# Minibinder design against a DUF3630 family protein

Target, a DUF3630 family protein from Alteromonadales: MQQINKVDLENNNLLLITFKQMWDQDDISDLSELIFSQFDGARIIEAVTGADRQYYRFNYHNEYLILHFESYSNACWLEPEDQQSSEKIADIGRYLQHNII

Starting binder, 80 residues: MLSKEEYLEILYELRYKLLRRMLPGLRDRERGRRTSPEFEKAFSIHKELYNLVKNMDNMSDEEVYEQFTRIKNQVEELLQ

Modelled complex:
């Protein structure tokens, strides 16, 4: 079972998220559910699956944020859609860190 | 001598360092921009690390040590 391993907030505009095990593209739906289960108030606007990338655009307390997955690099990151500093990203980061064991 | 769990712990820390190096390039690709040679090297090392993690259970202790050491050295060289 996957668990969140590490969450790093960079410059108040980027969360880098790692999981305890390597994952592939087939895991992304479950990983997104894991992440979104850690906090309330997210409303998913768009979920896009493409050949090179997959992302979830969502609203969280009047901010639009994007959760990115890139399977070839095993990368997962969360950023504001406009890439500006966000208190909401910091709040999400704290919720995700709270559940790391 | 390291257990497989200890190898994985270190490999996942190395993965984290690689991801931090790769992330600007991943964000650039999302915007249709070119990536750097540094990104491409980090990406290549990450693929090697991923393969080690996936194959570790089917490798001898000596093979794991050799591949682990090679990957660790590549990461350290990249991040100097």
């Amino acid at each position: 079972m996957q668990q969140i391993n590490k969450v790093d907030l960079e410059n108040n505009n980027l969360l880098l998220i790692t999981f305890k095990q390597m994952w592939d593209q087939d895991d992304i739906s479950d990983l997104s559910e894991l992440i979104f289960s850690q906090f309330d108030g997210a409303r998913i606007i768009e979920a896009v699956t493409g050949a090179d990338r997959q992302y979830y655009r969502f609203n969280y307390h009047n901010e639009y944020l994007i959760l990115h997955f890139e399977s070839y690099s095993n990368a997962c990151w969360l950023e504001p859609e406009d890439q500006q500093s966000s208190e909401k990203i910091a709040d999400i980061g704290r919720y995700l860190q709270h559940n790391i064991i | 001598m390291l257990s497989k769990e200890e190898y994985l712990e270190i490999l996942y820390e190395l993965r984290y360092k690689l991801l931090r190096r790769m992330l600007p390039g991943l964000r650039d690709r999302e915007r249709g921009r070119r990536t750097s040679p540094e990104f491409e090297k980090a990406f290549s090392i990450h693929k090697e690390l991923y393969n080690l993690v996936k194959n570790m259970d089917n490798m001898s202790d000596e093979e794991v040590y050799e591949q682990f050491t090679r990957i660790k050295n590549q990461v350290e060289e990249l991040l100097q």

The site is a set of target strands bearing L14, L16, A75 and W77, along with charged K6, D8, E10, E70 and E79. The binder's first helix lies across them, while its second meets target Y72, S73, N74 and M22. All structures and binding effects described here are computed, and none has been measured. Mutations are always in the binder.

Design 1. Y16F+K47R is predicted to improve binding and is carried forward. Binder F16 gives up the tyrosine's hydrogen bond to target D8 but still rests against target K6, D8 and L16, so the hydroxyl appears dispensable. On the second helix, R47 grazes target Y72, where lysine had no stable contact. Either mutation could account for the gain.

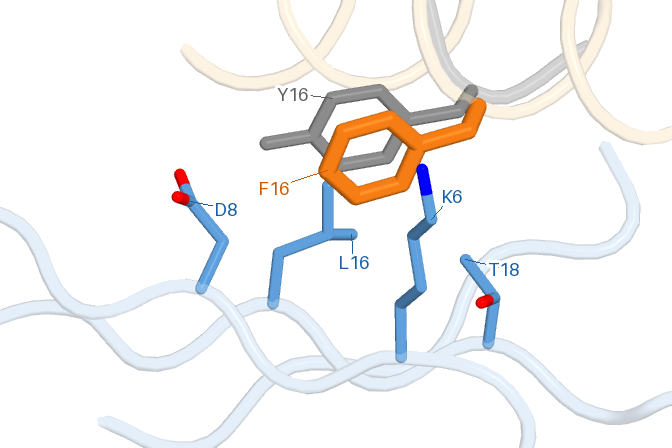
Y16F beside target K6, D8, L16 and T18, with the old side chain in gray, the new one in orange and target residues in blue. Throughout, dashed lines are the polar contacts of just the one model drawn; the description keeps to bonds found in a majority of the models.

Design 2. E13R+F16M is computed to be unfavorable against the best design so far. Binder position 13 loses its salt bridge to target K6, and M16 touches target T18 instead of the three residues under the ring. Both losses plausibly hurt, despite new hydrogen bonds from binder Y12 and R15.

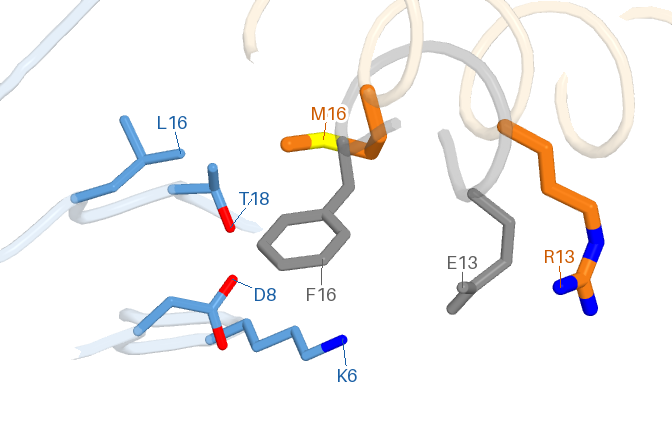
E13R and F16M with target K6, D8, L16 and T18.

Design 3. F43L is superior by the score and is kept. Leucine lies against target Y72 and S73 just as phenylalanine did, and binder H46 gains contact with target N74. The smaller side chain may let the second helix settle more comfortably.

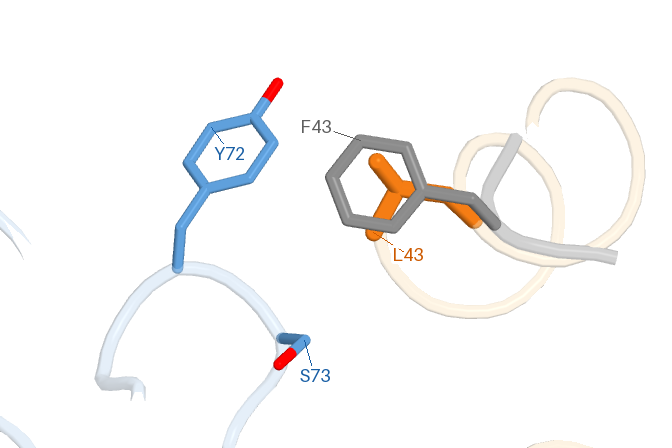
F43L next to target Y72 and S73.

Design 4. L43I+R47K is predicted to impair binding severely. Isoleucine, which branches nearer the backbone, reaches target Y72 but no longer S73. In the best design so far, binder R47 hydrogen-bonds to the backbone of target Y72, and K47 also bonds to that residue. Such modest differences only partly explain so large a drop.

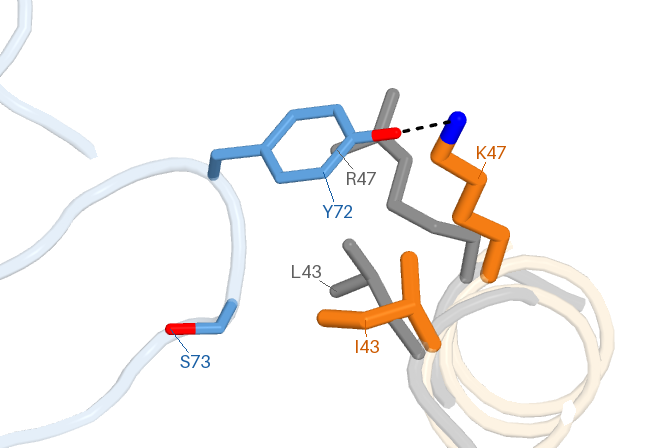
L43I and R47K with target Y72 and S73.

Design 5. R20L+E30D is inferior by the score. Leucine at binder position 20 touches target E10 and L16 but cannot replace arginine's salt bridge to target D8. The shorter D30 still pairs with target R53, yet loses contact with target H68 and sits near the acidic target E79. Both mutations probably worsen the charge match.

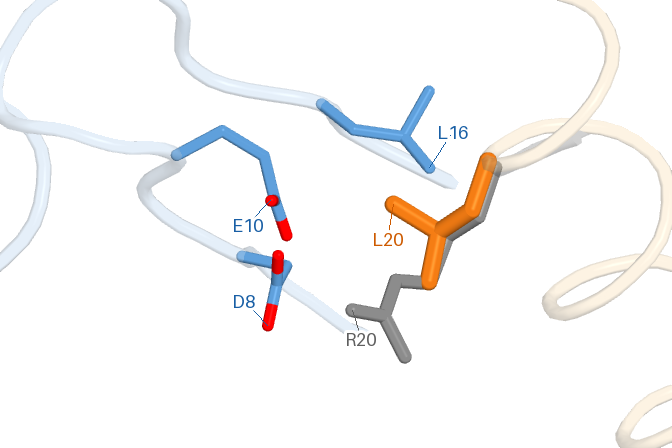
R20L among target D8, E10 and L16.

Design 6. R29V+R31K is predicted to weaken binding. Valine removes the binder's salt bridge to target E70 and makes no lasting contact. K31 keeps a hydrogen bond to target Q83 but loses the pairing with target E79, suggesting that arginine's charge and reach suit this acidic edge.

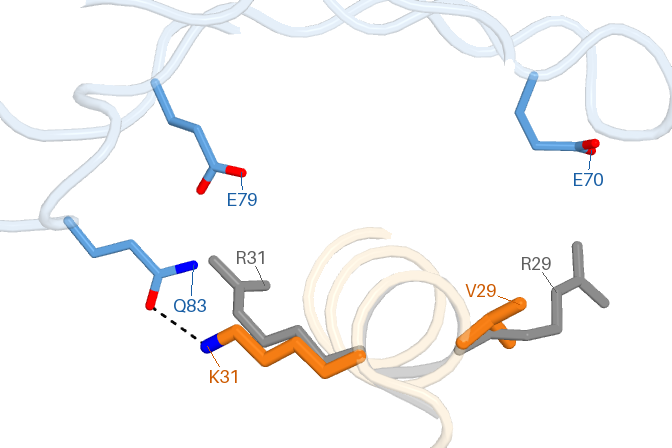
R29V and R31K with target E70, E79 and Q83.

Design 7. R20K+E30A is computed to be favorable and becomes the best design so far. Binder K20 preserves the salt bridge to target D8 and contact with target L16. A30 gives up target R53 and H68 and sits against target W77. Removing an acid near target E79 may offset the lost salt bridge, though neither mutation is tested alone.

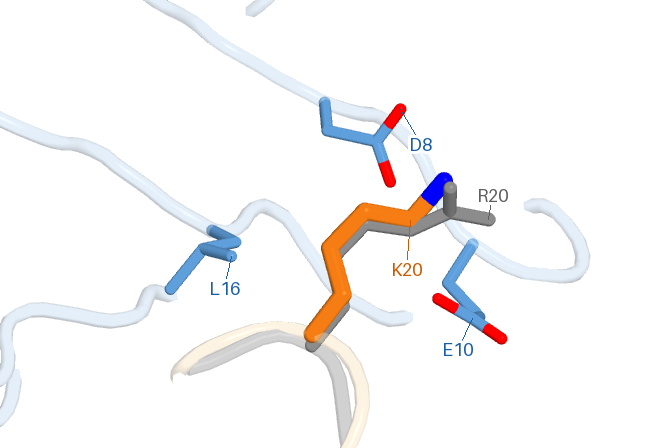
R20K beside target D8, E10 and L16.

Design 8. Y12I+L19Y is far inferior by the score. Binder position 12 is peripheral with either side chain. Y19 retains leucine's contacts with target L16 and A75, adds target T18 and hydrogen-bonds to the backbone of target C76. The larger, more polar side chain may fit poorly in this central spot, and binder K20 loses its packing against target D8.

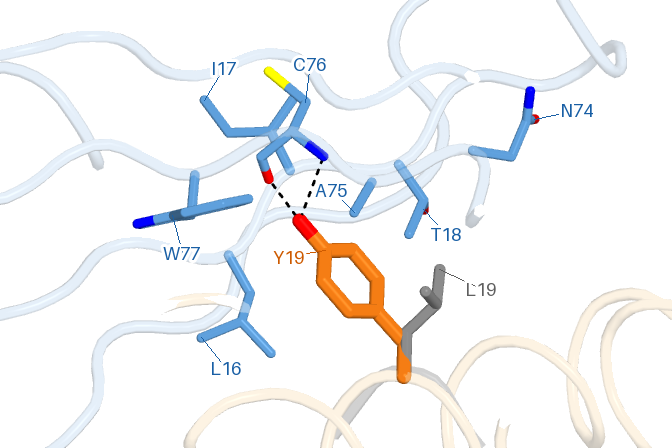
L19Y with target L16, T18, A75, C76 and their neighbors.

Design 9. Y12M+F16K is predicted to impair binding. M12 settles against target Q21 and M22, but K16 loses target D8 and L16 and brings a positive charge close to target K6. Binder E13 also loses its salt bridge to that lysine. Repulsion and the missing ring are likely causes.

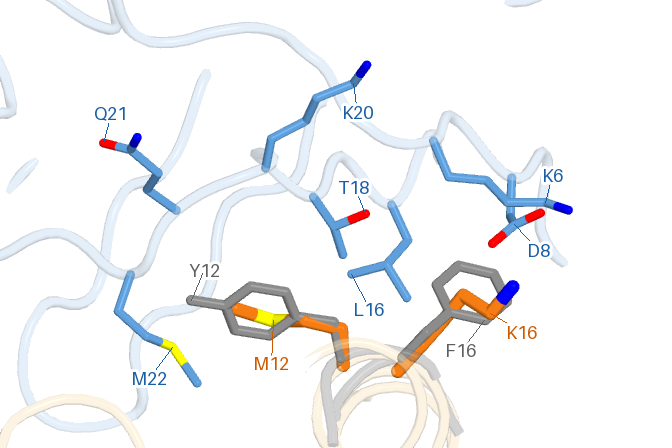
Y12M and F16K with target K6, D8, L16, Q21 and M22.

Design 10. L19F+R47V is computed to be unfavorable. Binder F19 adds target T18 and N74 to leucine's contacts, while binder K20 loses packing against target D8 and L16, again hinting that a ring at 19 disturbs the fit. V47 touches target Y72 but has no side-chain donor for its backbone.

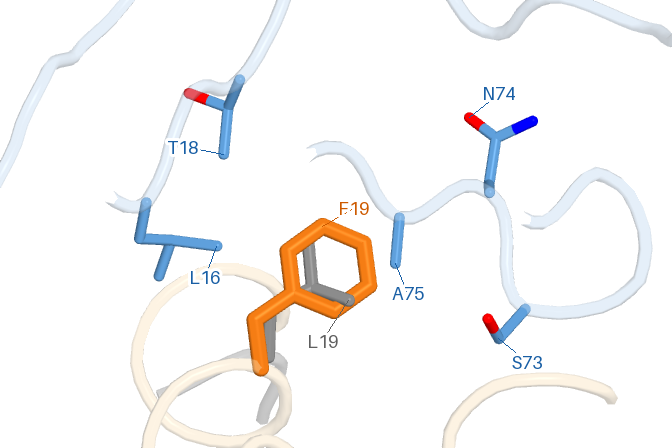
L19F near target L16, T18, N74 and A75.

Design 11. L26Y+R29H is predicted to weaken binding sharply. Binder Y26 keeps target W77, adds target A75 and hydrogen-bonds to target S73, but binder R27 comes away from target L14 and W77. H29, shorter and mostly uncharged, touches target E70 without a salt bridge. Crowding and the lost charge pair may both contribute.

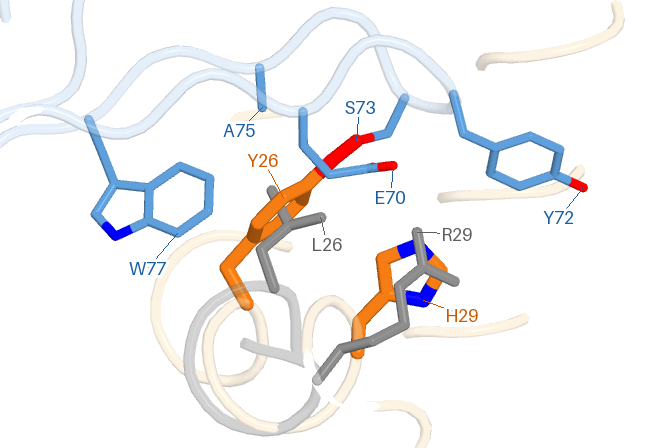
L26Y and R29H with target E70, S73, A75 and W77.

Design 12. L43Y+Y50F is inferior by the score. Both keep their partners: target Y72 and S73 for position 43, and target M22 and N74 for position 50. Binder R47, however, loses its packing on target Y72. A ring at 43 may be too bulky, consistent with design 3.

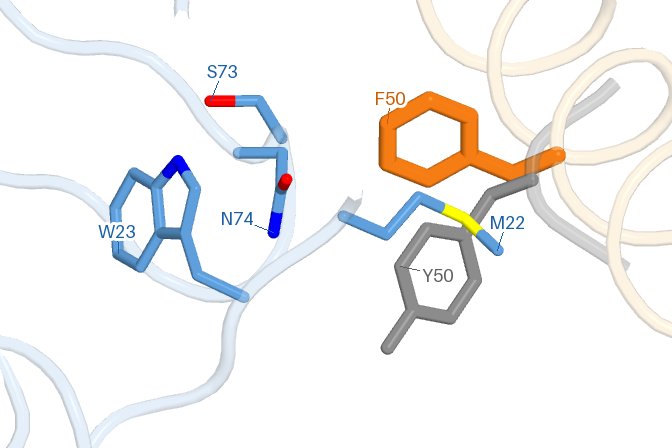
Y50F beside target M22, W23, S73 and N74.

Design 13. R27F+L43M is computed to be strongly unfavorable. Binder F27 still covers target L14 and W77 but cannot make arginine's salt bridge to target E79 or hydrogen bond to target Q83. M43 retains leucine's partners, although binder R47 loses its backbone bond to target Y72. The missing polar links probably matter.

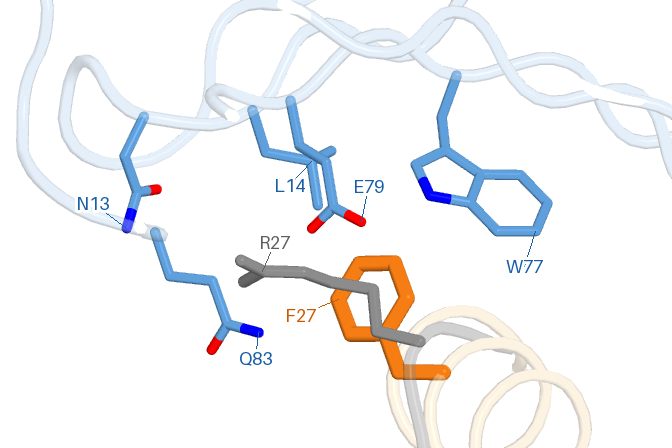
R27F with target L14, W77, E79 and Q83.

Design 14. L23H+R27E is predicted to impair binding greatly. Binder H23 gains a hydrogen bond to target E10 but loses target W77. E27 also loses that tryptophan and turns the attraction to target E79 into a close approach of like charges. Together they seem to undermine both the nonpolar center and its charged border.

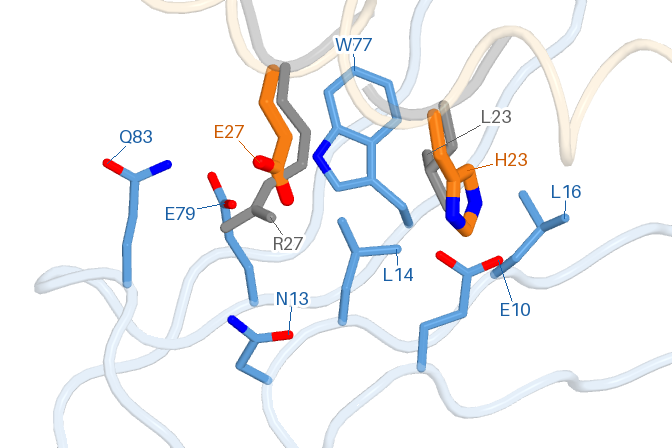
L23H and R27E with target E10, L14, L16, W77 and E79.

Design 15. N51Y leaves predicted binding essentially unchanged and is not kept. Neither side chain at this second-helix position makes a persistent target contact, so the added ring has little to offer.

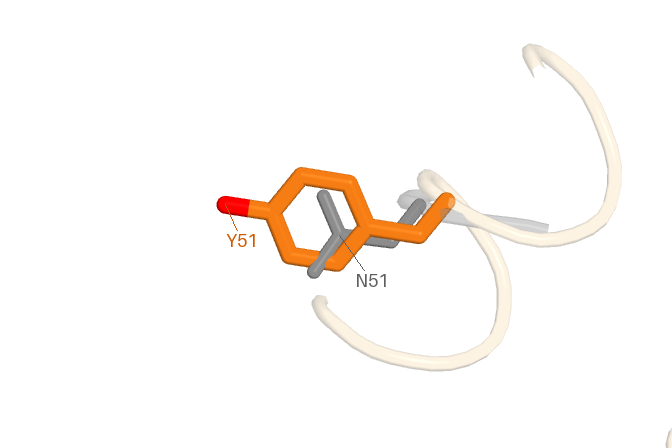
N51Y, with no target residue near enough to be drawn.

Design 16. L19K is predicted to weaken binding markedly. Lysine keeps target L16, reaches target T18 and hydrogen-bonds to the backbone of target N74, but leaves target A75. This single mutation suggests that a charge is poorly accommodated here. With the tyrosine and phenylalanine results, it points to a spot suited to a medium-sized nonpolar residue.

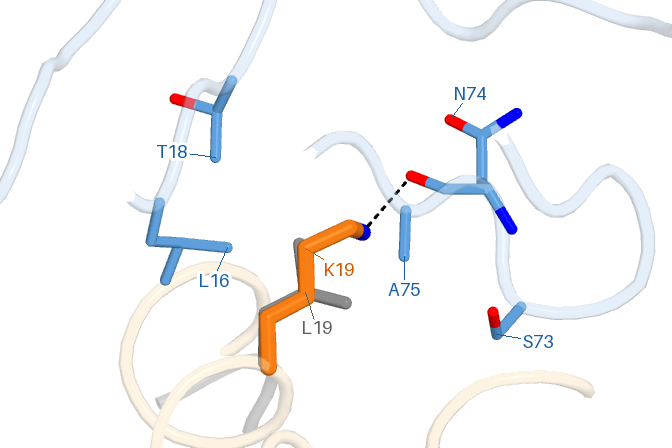
L19K among target L16, T18, N74 and A75.

Design 17. Y12S+H46L is predicted to strengthen binding and is carried forward. Binder S12 hydrogen-bonds to target N5, where tyrosine only brushed the surface. L46 keeps contact with target S73 but drops histidine's bond to its backbone, which binder Y50 now makes instead. Binder L26 gains target A75, while K20 and L23 lose target L16. The gain cannot be assigned to one mutation.

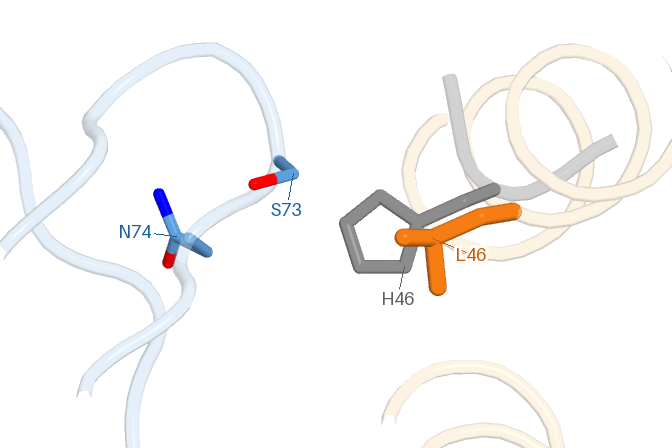
H46L next to target S73 and N74.

Design 18. K20T+L43Y is computed to be unfavorable. Short, neutral T20 loses the salt bridge to target D8 and only skims the nearby surface. Y43 has the same partners as leucine, but binder L19 and L26 both lose target A75. The result fits a preference for a positive charge at 20 and leucine at 43.

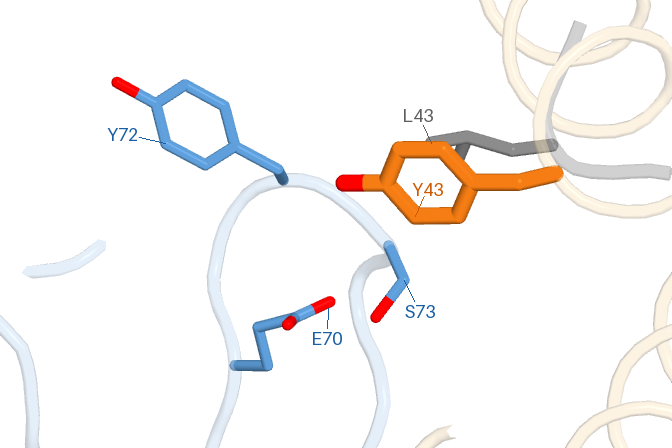
L43Y with target E70, Y72 and S73.

The best overall is design 17, which carries Y12S+Y16F+R20K+E30A+F43L+H46L+K47R. It is far superior to the start by the score, and its interface is modelled with confidence.

Final binder: MLSKEEYLEILSELRFKLLKRMLPGLRDRARGRRTSPEFEKALSILRELYNLVKNMDNMSDEEVYEQFTRIKNQVEELLQ

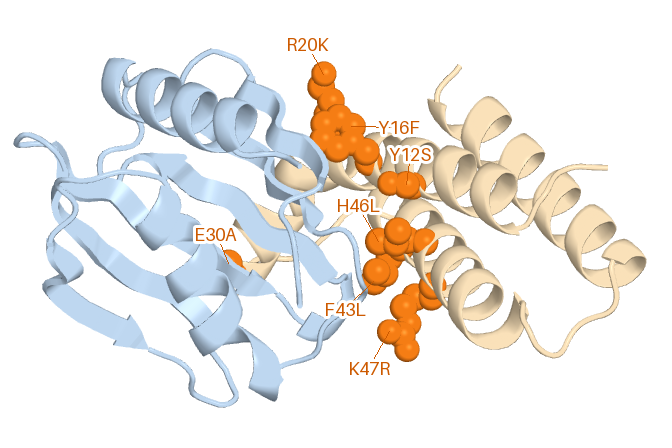
The final complex, with the target in pale blue, the binder in pale orange and side chains that differ from the start as orange spheres.

The predictions favor a nonpolar center on the binder's first helix: phenylalanine at 16 and leucines at 19, 23 and 26, together covering target L14, L16, A75 and W77. Around it they favor complementary charges, with binder K20 facing target D8, R29 facing target E70, and R27 and R31 facing target E79. Small residues, serine and alanine, are compatible with positions 12 and 30. On the second helix, the favored arrangement sets binder L43, L46, R47 and Y50 against target Y72 to N74.

The predictions argue against rings at binder positions 19, 26 and 43, lysine at 16 or 19, acids near target E79, and removal of the salt bridges to target D8, E70 and E79. Extra contacts often fail to compensate for such changes. The evidence is most direct for leucine at 19 and 43, where single mutations isolate the effect, while the other preferences are inferred from paired mutations.